Designing an Antibody Fv Against Pyocin Activator Protein PrtN

A glutamate projects from a helix of the pyocin activator protein PrtN, placing a negative charge near a tyrosine, a glycine-containing loop and a leucine. Here we vary an antibody Fv directed at this patch. All structures and outcomes are computed rather than measured, with each effect inferred from a prediction of the interface.

Target sequence: MNDKILINPKTNQEYRDVPPTVAAEYLGVALNYVYEGLKKQTLPIGSAVQSDKGRWSYNIPIDRLKAYASGADISLLTTLLNKLIGSGNTINERTA

Starting design: VH: EVTLKESGPALVKPTQTLTLTCTFSGFSGSISDIRAGWIRQPPGKALEWLANISLRDKKHYNPSLKNRLTISKDTSKNQVVLTMTNMDPVDTATYYCARIRDLAFDVWGQGTMVTVSS VL: DIQMTQSPSSLSASVGDRVTITCLASEDINDNLAWYQQKPGKAPKLLIYAGDTLQSGVPSRFSGSGSGTDYTLTISSLQPEDFATYYCQQYLSNPLTFGGGTKVEIK

Computed backbone of the complex, before any changes:
């Protein structure tokens, strides 16, 4: 991973909340992919909130961005969670 | 200081495959960390985006040409390579490679003119 | 696809004039716009990105403004070396698209 892009040039420290443009560059995707992914909750790197006046604000926590980029498979986690919900006995055996 | 140089054939016959290379120099680190694209310009006409290659080998193509284009990195040669199949006289253009930074094309090669004719 | 319409397609101006070039996007591009200068026989050169941010090494007489769908490149005092064609380009979404260009000629 090229983490240099995650350094805020104004503070010389890592972003805590990553700007959408920086996130798009880090992930190697079009900027609109990030905006739409956050708005539609299909990109699991953060959140988007729309005000009563229709303006959007975005929050991309750096640790969530890095986890997503490192290949953490949310689809696999979702599959495992579905198996755990569907079988209470399996959950009890694993957590022991 | 990063510089880019395109290379490839100046003349291509219709139906042939064009292969262009963009050689990066004057940078530190690996070309795997470089984000780049290809843009063409027919004589006297506007610029047209062709393809980008980004971090983690993410690739994006102009959908009007996507079945004809392949972009890749050759890390052993510090090159970004574009292949365009089934060339036609309408593809006659100057082809540029450019580096992407802050999502814009901030450094361009000099361009290479490719003429497609019998 | 986001279409970019530049106006005018060409203009003539005198050294020292204030020159304004307009770029209209077919939908809101949220300041994700770049301006390039291209001299005859040369590659384009980035002038402005993010709608209004001047690229390093670009003279301060160049400025970008606008928002939403409407963007403007301004040359505050035209110089002889500014004879060129100028292109806008959106980078909000793929396919990346350029305007048709504005040719600036010195009287």
């Amino acid at each position: 991973m090229n983490d240099k892009i995650l350094i805020n040039p104004k503070t010389n420290q890592e972003y805590r909340d990553v700007p959408p443009t920086v996130a798009a560059e880090y992930l190697g995707v079009a900027l609109n992919y990030v905006y739409e992914g956050l708005k539609k909750q299909t990109l699991p790197i953060g959140s988007a909130v729309q005000s009563d006046k229709g303006r959007w604000s975005y929050n991309i926590p750096i640790d969530r961005l890095k986890a997503y980029a490192s290949g953490a498979d949310i689809s696999l986690l979702t599959t495992l969670l579905n198996k755990l919900i569907g079988s209470g006995n399996t959950i009890n055996e694993r957590t022991a | 200081e990063v510089t880019l140089k395109e290379s490839g054939p100046a003349l291509v016959k219709p139906t042939q495959t064009l292969t262009l290379t963009c050689t990066f120099s004057g940078f530190s680190g690996s070309i795997s960390d470089i984000r780049a694209g290809w843009i063409r310009q027919p004589p006297g006409k506007a610029l047209e985006w062709l393809a980008n290659i980004s971090l983690r080998d993410k690739k994006h193509y102009n959908p009007s040409l996507k079945n004809r284009l392949t972009i890749s990195k050759d890390t052993s040669k510090n090159q970004v390579v574009l292949t365009m199949t089934n060339m036609d006289p309408v593809d006659t253009a100057t082809y540029y490679c450019a580096r992407i930074r802050d999502l814009a094309f901030d450094v361009w090669g000099q361009g290479t003119m490719v003429t497609v004719s019998s | 696809d986001i279409q970019m319409t530049q106006s005018p397609s060409s203009l003539s101006a005198s050294v020292g004039d204030r020159v304004t070039i307009t770029c209209l996007a077919s939908e809101d591009i949220n300041d994700n716009l770049a301006w390039y200068q291209q001299k005859p026989g040369k590659a384009p050169k980035l002038l402005i990105y993010a709608g209004d941010t001047l690229q390093s090494g670009v003279p301060s007489r160049f400025s970008g403004s606008g928002s939403g769908t409407d963007y403007t490149l301004t040359i505050s005092s035209l110089q002889p070396e500014d004879f060129a064609t100028y292109y806008c380009q959106q980078y909000l979404s793929n396919p990346l698209t350029f305007g048709g260009g504005t040719k600036v000629e010195i009287k």

The binder's heavy and light chain residues carry the prefixes H: and L:, while target residues have none. Numbering runs sequentially along each chain. Each step makes a replacement in the working design, the best so far, and is judged against it.

Would H:S54H strengthen how the binder grips the target? Prediction: no, modelled binding stays roughly where it was. H:Ser54, in CDR-H2, rests against Gly28, and histidine does the same. The larger side chain finds no new partner, and the working design keeps serine.

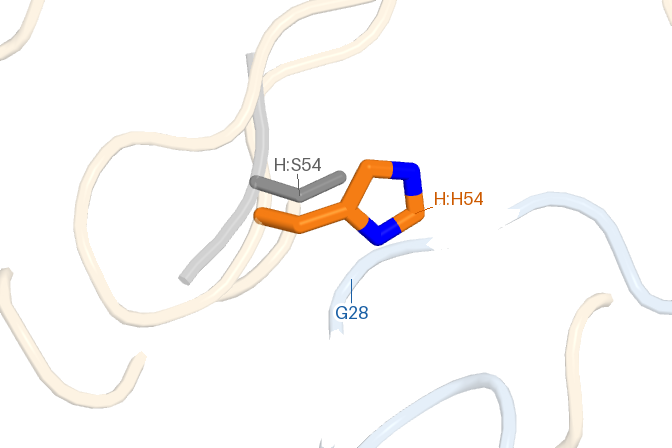
H:S54H beside Gly28, with the old side chain in gray, the new one in orange and the target in blue. Throughout, dashed lines are the polar contacts of just the one model drawn; the description keeps to bonds found in a majority of the models.

Does H:L55R weaken binding? Prediction: yes, it is expected to. H:Leu55 in CDR-H2 lies against Tyr26, whereas the arginine variant cannot be placed reliably. A compact hydrophobic group probably suits this aromatic neighbour better than a long, charged one. Leucine stays.

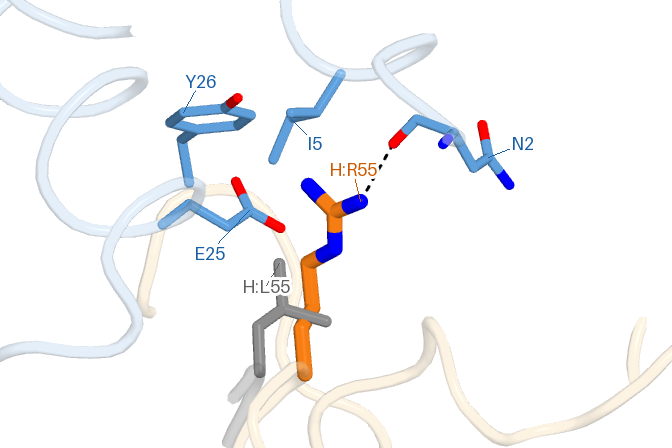
H:L55R with target residues Asn2, Ile5, Glu25 and Tyr26.

If the binder carried H:L103K, would its binding get stronger? Prediction: no, computed binding weakens sharply instead. H:Leu103 in CDR-H3 nestles among Thr21, Glu25 and Leu31. Lysine might seem a good partner for the glutamate, but it leaves the binding geometry uncertain. The likely cost is putting a charge where leucine provides nonpolar packing, so leucine is retained.

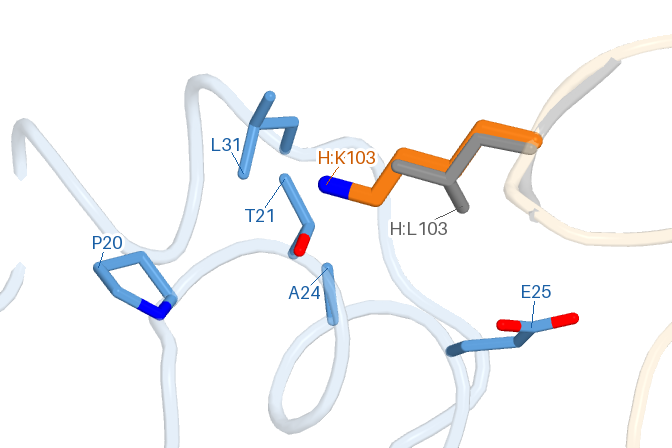
H:L103K overlaid on the earlier design's pose, near Thr21, Glu25 and Leu31.

Would L:N32D tighten the binder's grip? Prediction: no, the modelled grip is much weaker. L:Asn32 in CDR-L1 touches the target's Leu31, and with aspartate no dependable arrangement emerges. The two side chains have similar shapes, which suggests that the trouble is a charge losing access to water beside a hydrophobic residue. Asparagine remains.

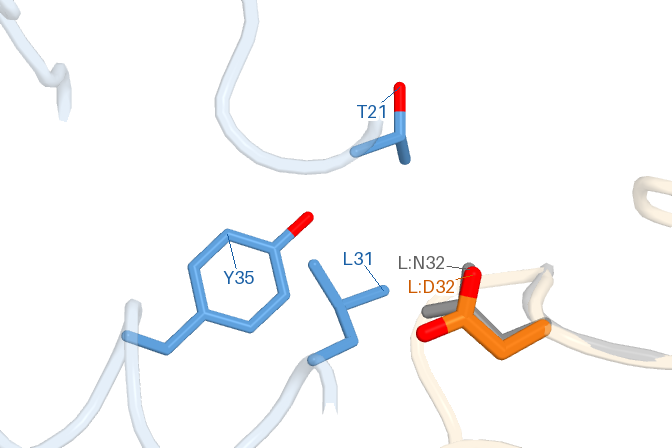
L:N32D overlaid on the earlier design's pose, with Thr21, Leu31 and Tyr35.

Does L:S93G weaken binding? Prediction: yes, predicted binding falls steeply. L:Ser93 in CDR-L3 leans on the target's Asn32, while the glycine variant's placement is unclear. Glycine removes the side chain and frees the backbone, so it may both lose a contact and loosen the loop. We keep serine.

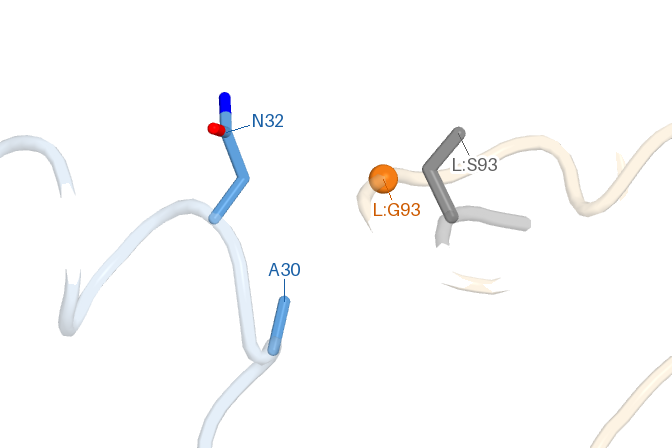
L:S93G beside target residues Ala30 and Asn32.

With H:R56L, would binding to the target get stronger? Prediction: no, it is expected to weaken greatly. H:Arg56 in CDR-H2 makes a hydrogen bond to the backbone of Tyr26. A leucine side chain cannot donate such a bond, which may be why this variant has no well-defined position on the target. Arginine stays.

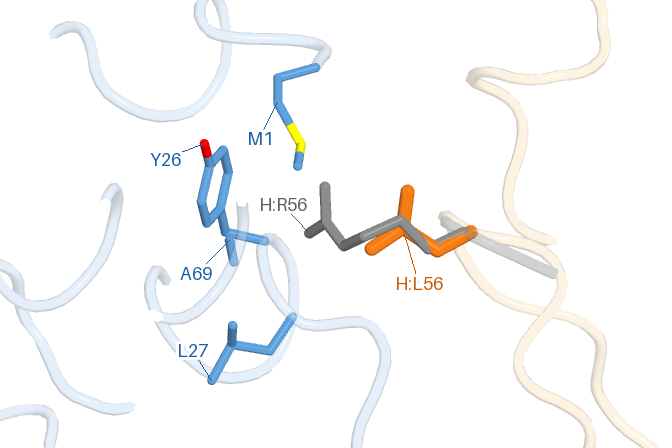
H:R56L overlaid on the earlier design's pose, with Met1, Tyr26, Leu27 and Ala69.

Would L:D31E strengthen the binder's hold? Prediction: yes, computed binding is stronger. This CDR-L1 replacement keeps the negative charge and lengthens the side chain by one carbon. Neither residue makes a consistent contact with the target, although elsewhere H:Arg56 now settles against Tyr26. The local contacts do not explain the gain. L:Glu31 joins the working design.

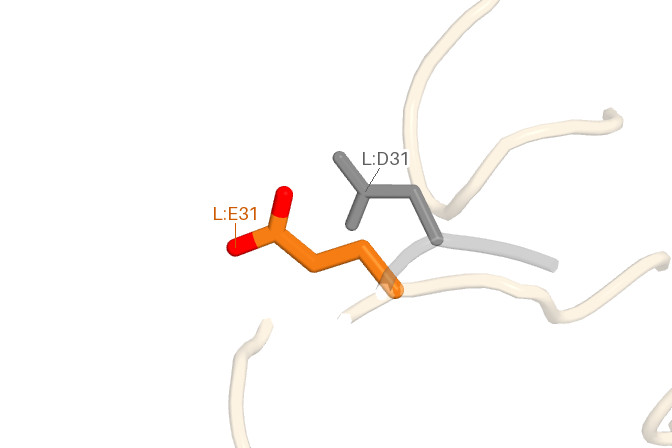
L:D31E, with no target residue close enough to be drawn.

Does H:D102Y weaken binding? Prediction: yes, in the modelled complex it does. H:Asp102 in CDR-H3 forms a backbone hydrogen bond to Glu25, but also brings two negative charges close together. Tyrosine preserves the bond and removes the like charge, yet gains no new contact. Perhaps a large ring with nothing to rest on costs more than the relief is worth. The replacement is set aside.

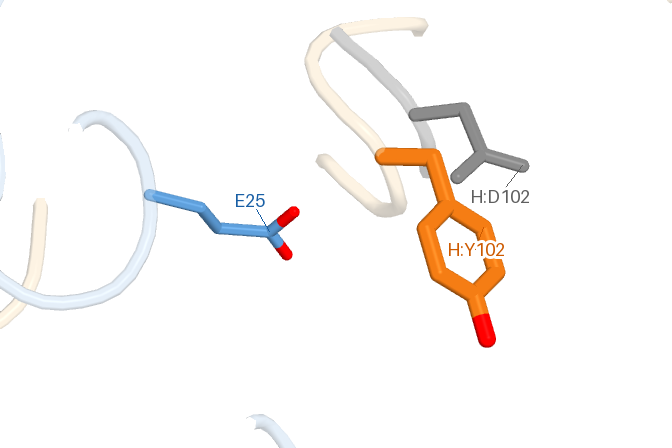
H:D102Y beside the target's Glu25.

If the binder carried H:R56F, would it bind more strongly? Prediction: no, it is expected to bind far more weakly. In the working design, H:Arg56 both lies against Tyr26 and bonds to its backbone. Phenylalanine could in principle pair with the tyrosine ring, but the complex becomes uncertain. Together with the leucine result, this suggests that hydrophobic bulk cannot stand in for arginine's polar end, and arginine is kept.

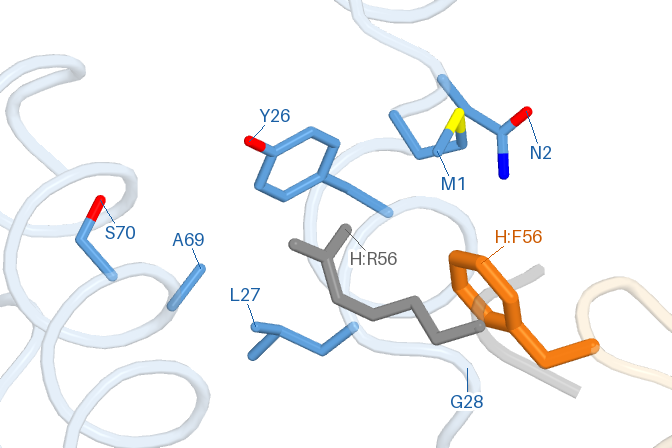
H:R56F among target residues including Tyr26, Leu27, Gly28 and Ala69.

Would H:K58W improve the grip on the target? Prediction: no, the computed grip weakens severely. H:Lys58 in CDR-H2 lies along Gly28, and the tryptophan variant finds no convincing fit. Flexible lysine can plausibly follow the target's backbone where a broad, rigid ring cannot, though the lost charge may also matter. Lysine remains.

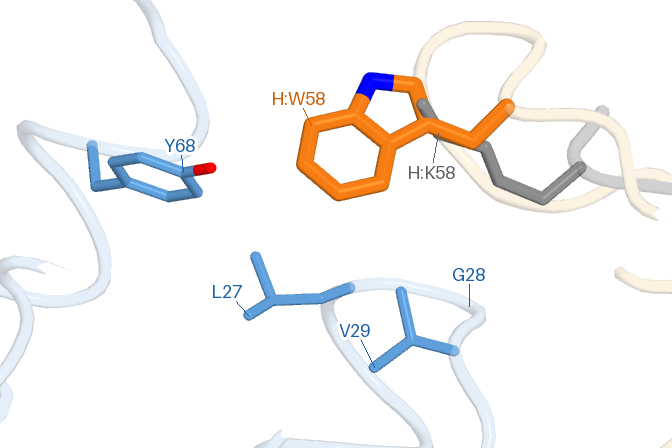
H:K58W with Leu27, Gly28, Val29 and Tyr68 of the target.

Does L:Y91I weaken binding? Prediction: yes, the expected loss is large. L:Tyr91 in CDR-L3 only grazes Leu31, yet with isoleucine the binder's position is in doubt. So slight a contact hardly explains the result. The ring may instead support the neighbouring binding loops, and the working design keeps it.

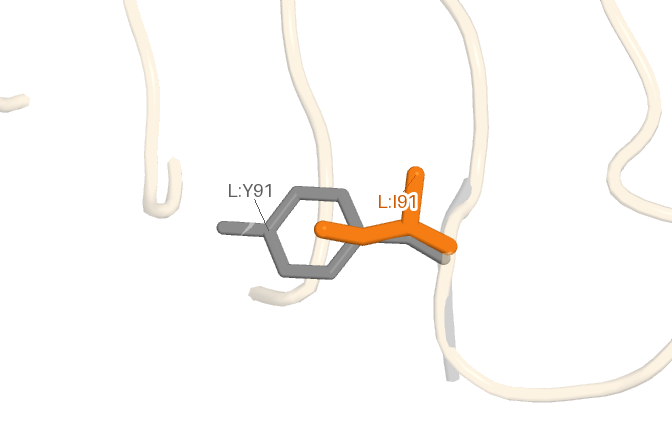
L:Y91I overlaid on the earlier design's pose, with no target residue near enough to be drawn.

If the binder had H:L103N, would binding get stronger? Prediction: no, modelled binding becomes much weaker. H:Leu103 fits against Thr21, Glu25 and Leu31, and here also makes a backbone hydrogen bond to Glu25. Asparagine is similar in size but polar, and gives no trustworthy arrangement. Since lysine also fares badly, the position appears to need a nonpolar side chain. Leucine stays.

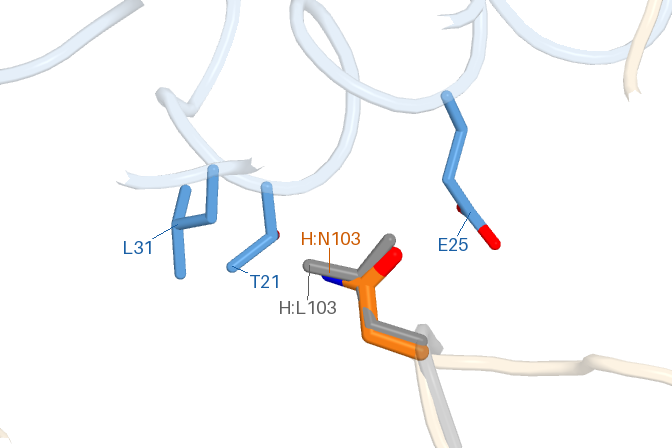
H:L103N overlaid on the earlier design's pose, among Thr21, Glu25 and Leu31.

Would L:N30V strengthen how the binder holds the target? Prediction: no, the predicted hold is far weaker. L:Asn30 in CDR-L1 hydrogen-bonds to Tyr35 in the starting design but merely brushes it in the working design. With valine, the docking is unresolved. That faint contact explains little, though branching close to the backbone might disturb the loop's shape. Asparagine is retained.

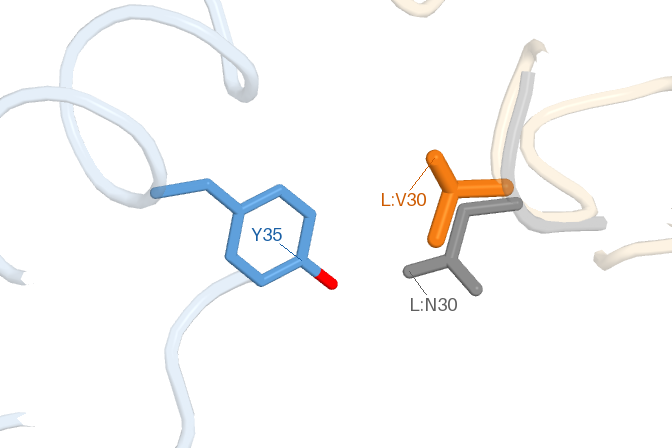
L:N30V overlaid on the earlier design's pose, next to Tyr35.

Does H:S54F weaken binding? Prediction: no, it greatly strengthens computed binding. Where H:Ser54 meets only Gly28, phenylalanine reaches both Gly28 and Glu25, although H:Arg56 gives up its packing against Tyr26. Glycine has no side chain, so a flat ring can lie close to the backbone there. Histidine brought no such gain in the starting design, suggesting that the ring's size and nonpolar character matter. H:Phe54 is carried forward alongside L:Glu31.

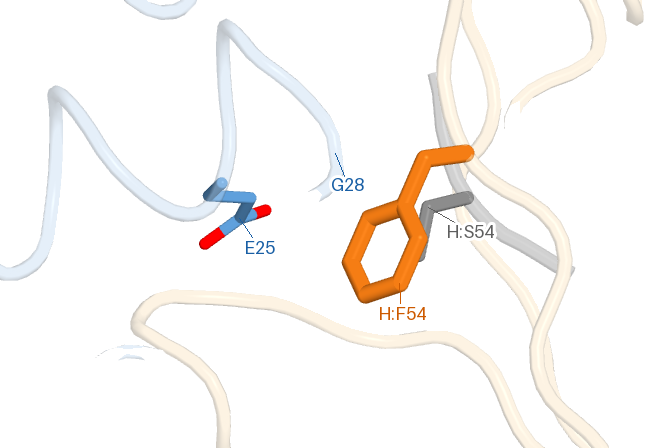
H:S54F with target residues Glu25 and Gly28.

If the binder now carried H:D102Y, would its binding get stronger? Prediction: yes, it is expected to. As before, tyrosine keeps the backbone hydrogen bond to Glu25 and removes the nearby like charge. This time it also rests on Ile5 and Val22, whose hydrophobic side chains suit its ring. The two tyrosine variants differ only at heavy chain position 54, so H:Phe54 may seat the binder in a way that brings this patch within reach. A replacement's value can thus depend on the rest of the sequence. H:Tyr102 enters the working design.

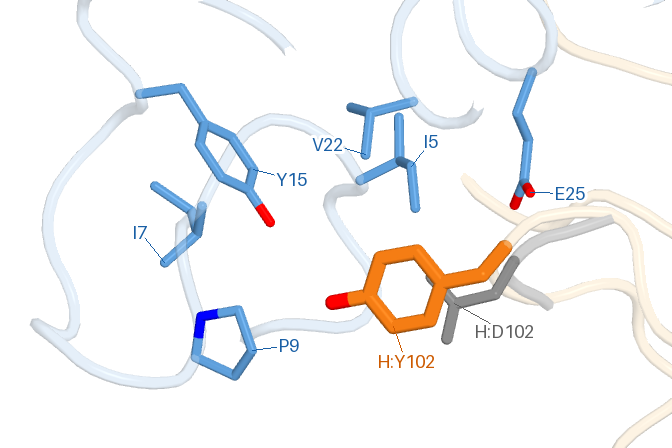
H:D102Y with Ile5, Ile7, Pro9, Tyr15, Val22 and Glu25 of the target.

The best design overall carries H:S54F/H:D102Y/L:D31E and is predicted to bind far better than the start.

Final design: VH: EVTLKESGPALVKPTQTLTLTCTFSGFSGSISDIRAGWIRQPPGKALEWLANIFLRDKKHYNPSLKNRLTISKDTSKNQVVLTMTNMDPVDTATYYCARIRYLAFDVWGQGTMVTVSS VL: DIQMTQSPSSLSASVGDRVTITCLASEDINENLAWYQQKPGKAPKLLIYAGDTLQSGVPSRFSGSGSGTDYTLTISSLQPEDFATYYCQQYLSNPLTFGGGTKVEIK

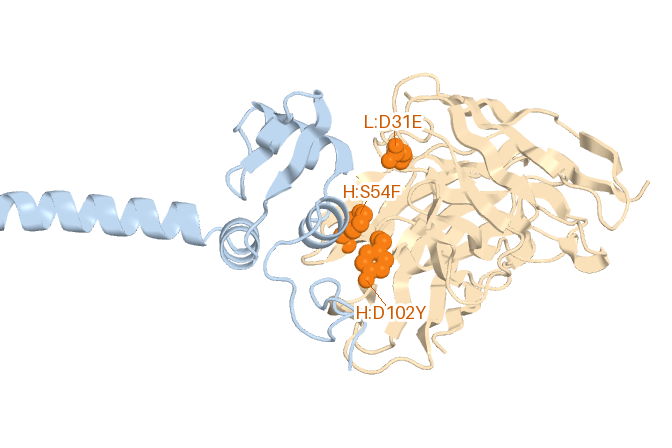
The whole final complex, with the target in pale blue, the binder in pale orange and the side chains changed by H:S54F/H:D102Y/L:D31E as orange spheres.

What does this target want from a binder? The predictions favor surrounding Glu25, with a salt bridge from H:Arg35, backbone hydrogen bonds from H:Tyr102 and H:Leu103, and packing from H:Phe54, H:Ile100 and H:Leu103. They favor a nonpolar ring at H:54 and, with that in place, a tyrosine at H:102 reaching Ile5 and Val22. Along Tyr26 and Gly28, the preferred design uses hydrophobic H:Leu55, flexible H:Lys58, and hydrogen bonds to the target's backbone from H:Arg56 and H:His60. On the light chain, neutral L:Asn32 meets Leu31, while L:Leu92 covers Leu31, Asn32 and Tyr35. Glutamate is preferred to aspartate at L:31, for no evident local reason.

The predictions argue against polar or charged side chains at H:103, arginine at H:55, an acid at L:32, hydrophobic substitutes for H:Arg56 and tryptophan at H:58. They also favor keeping L:Asn30, L:Tyr91 and L:Ser93, however modest their contacts look.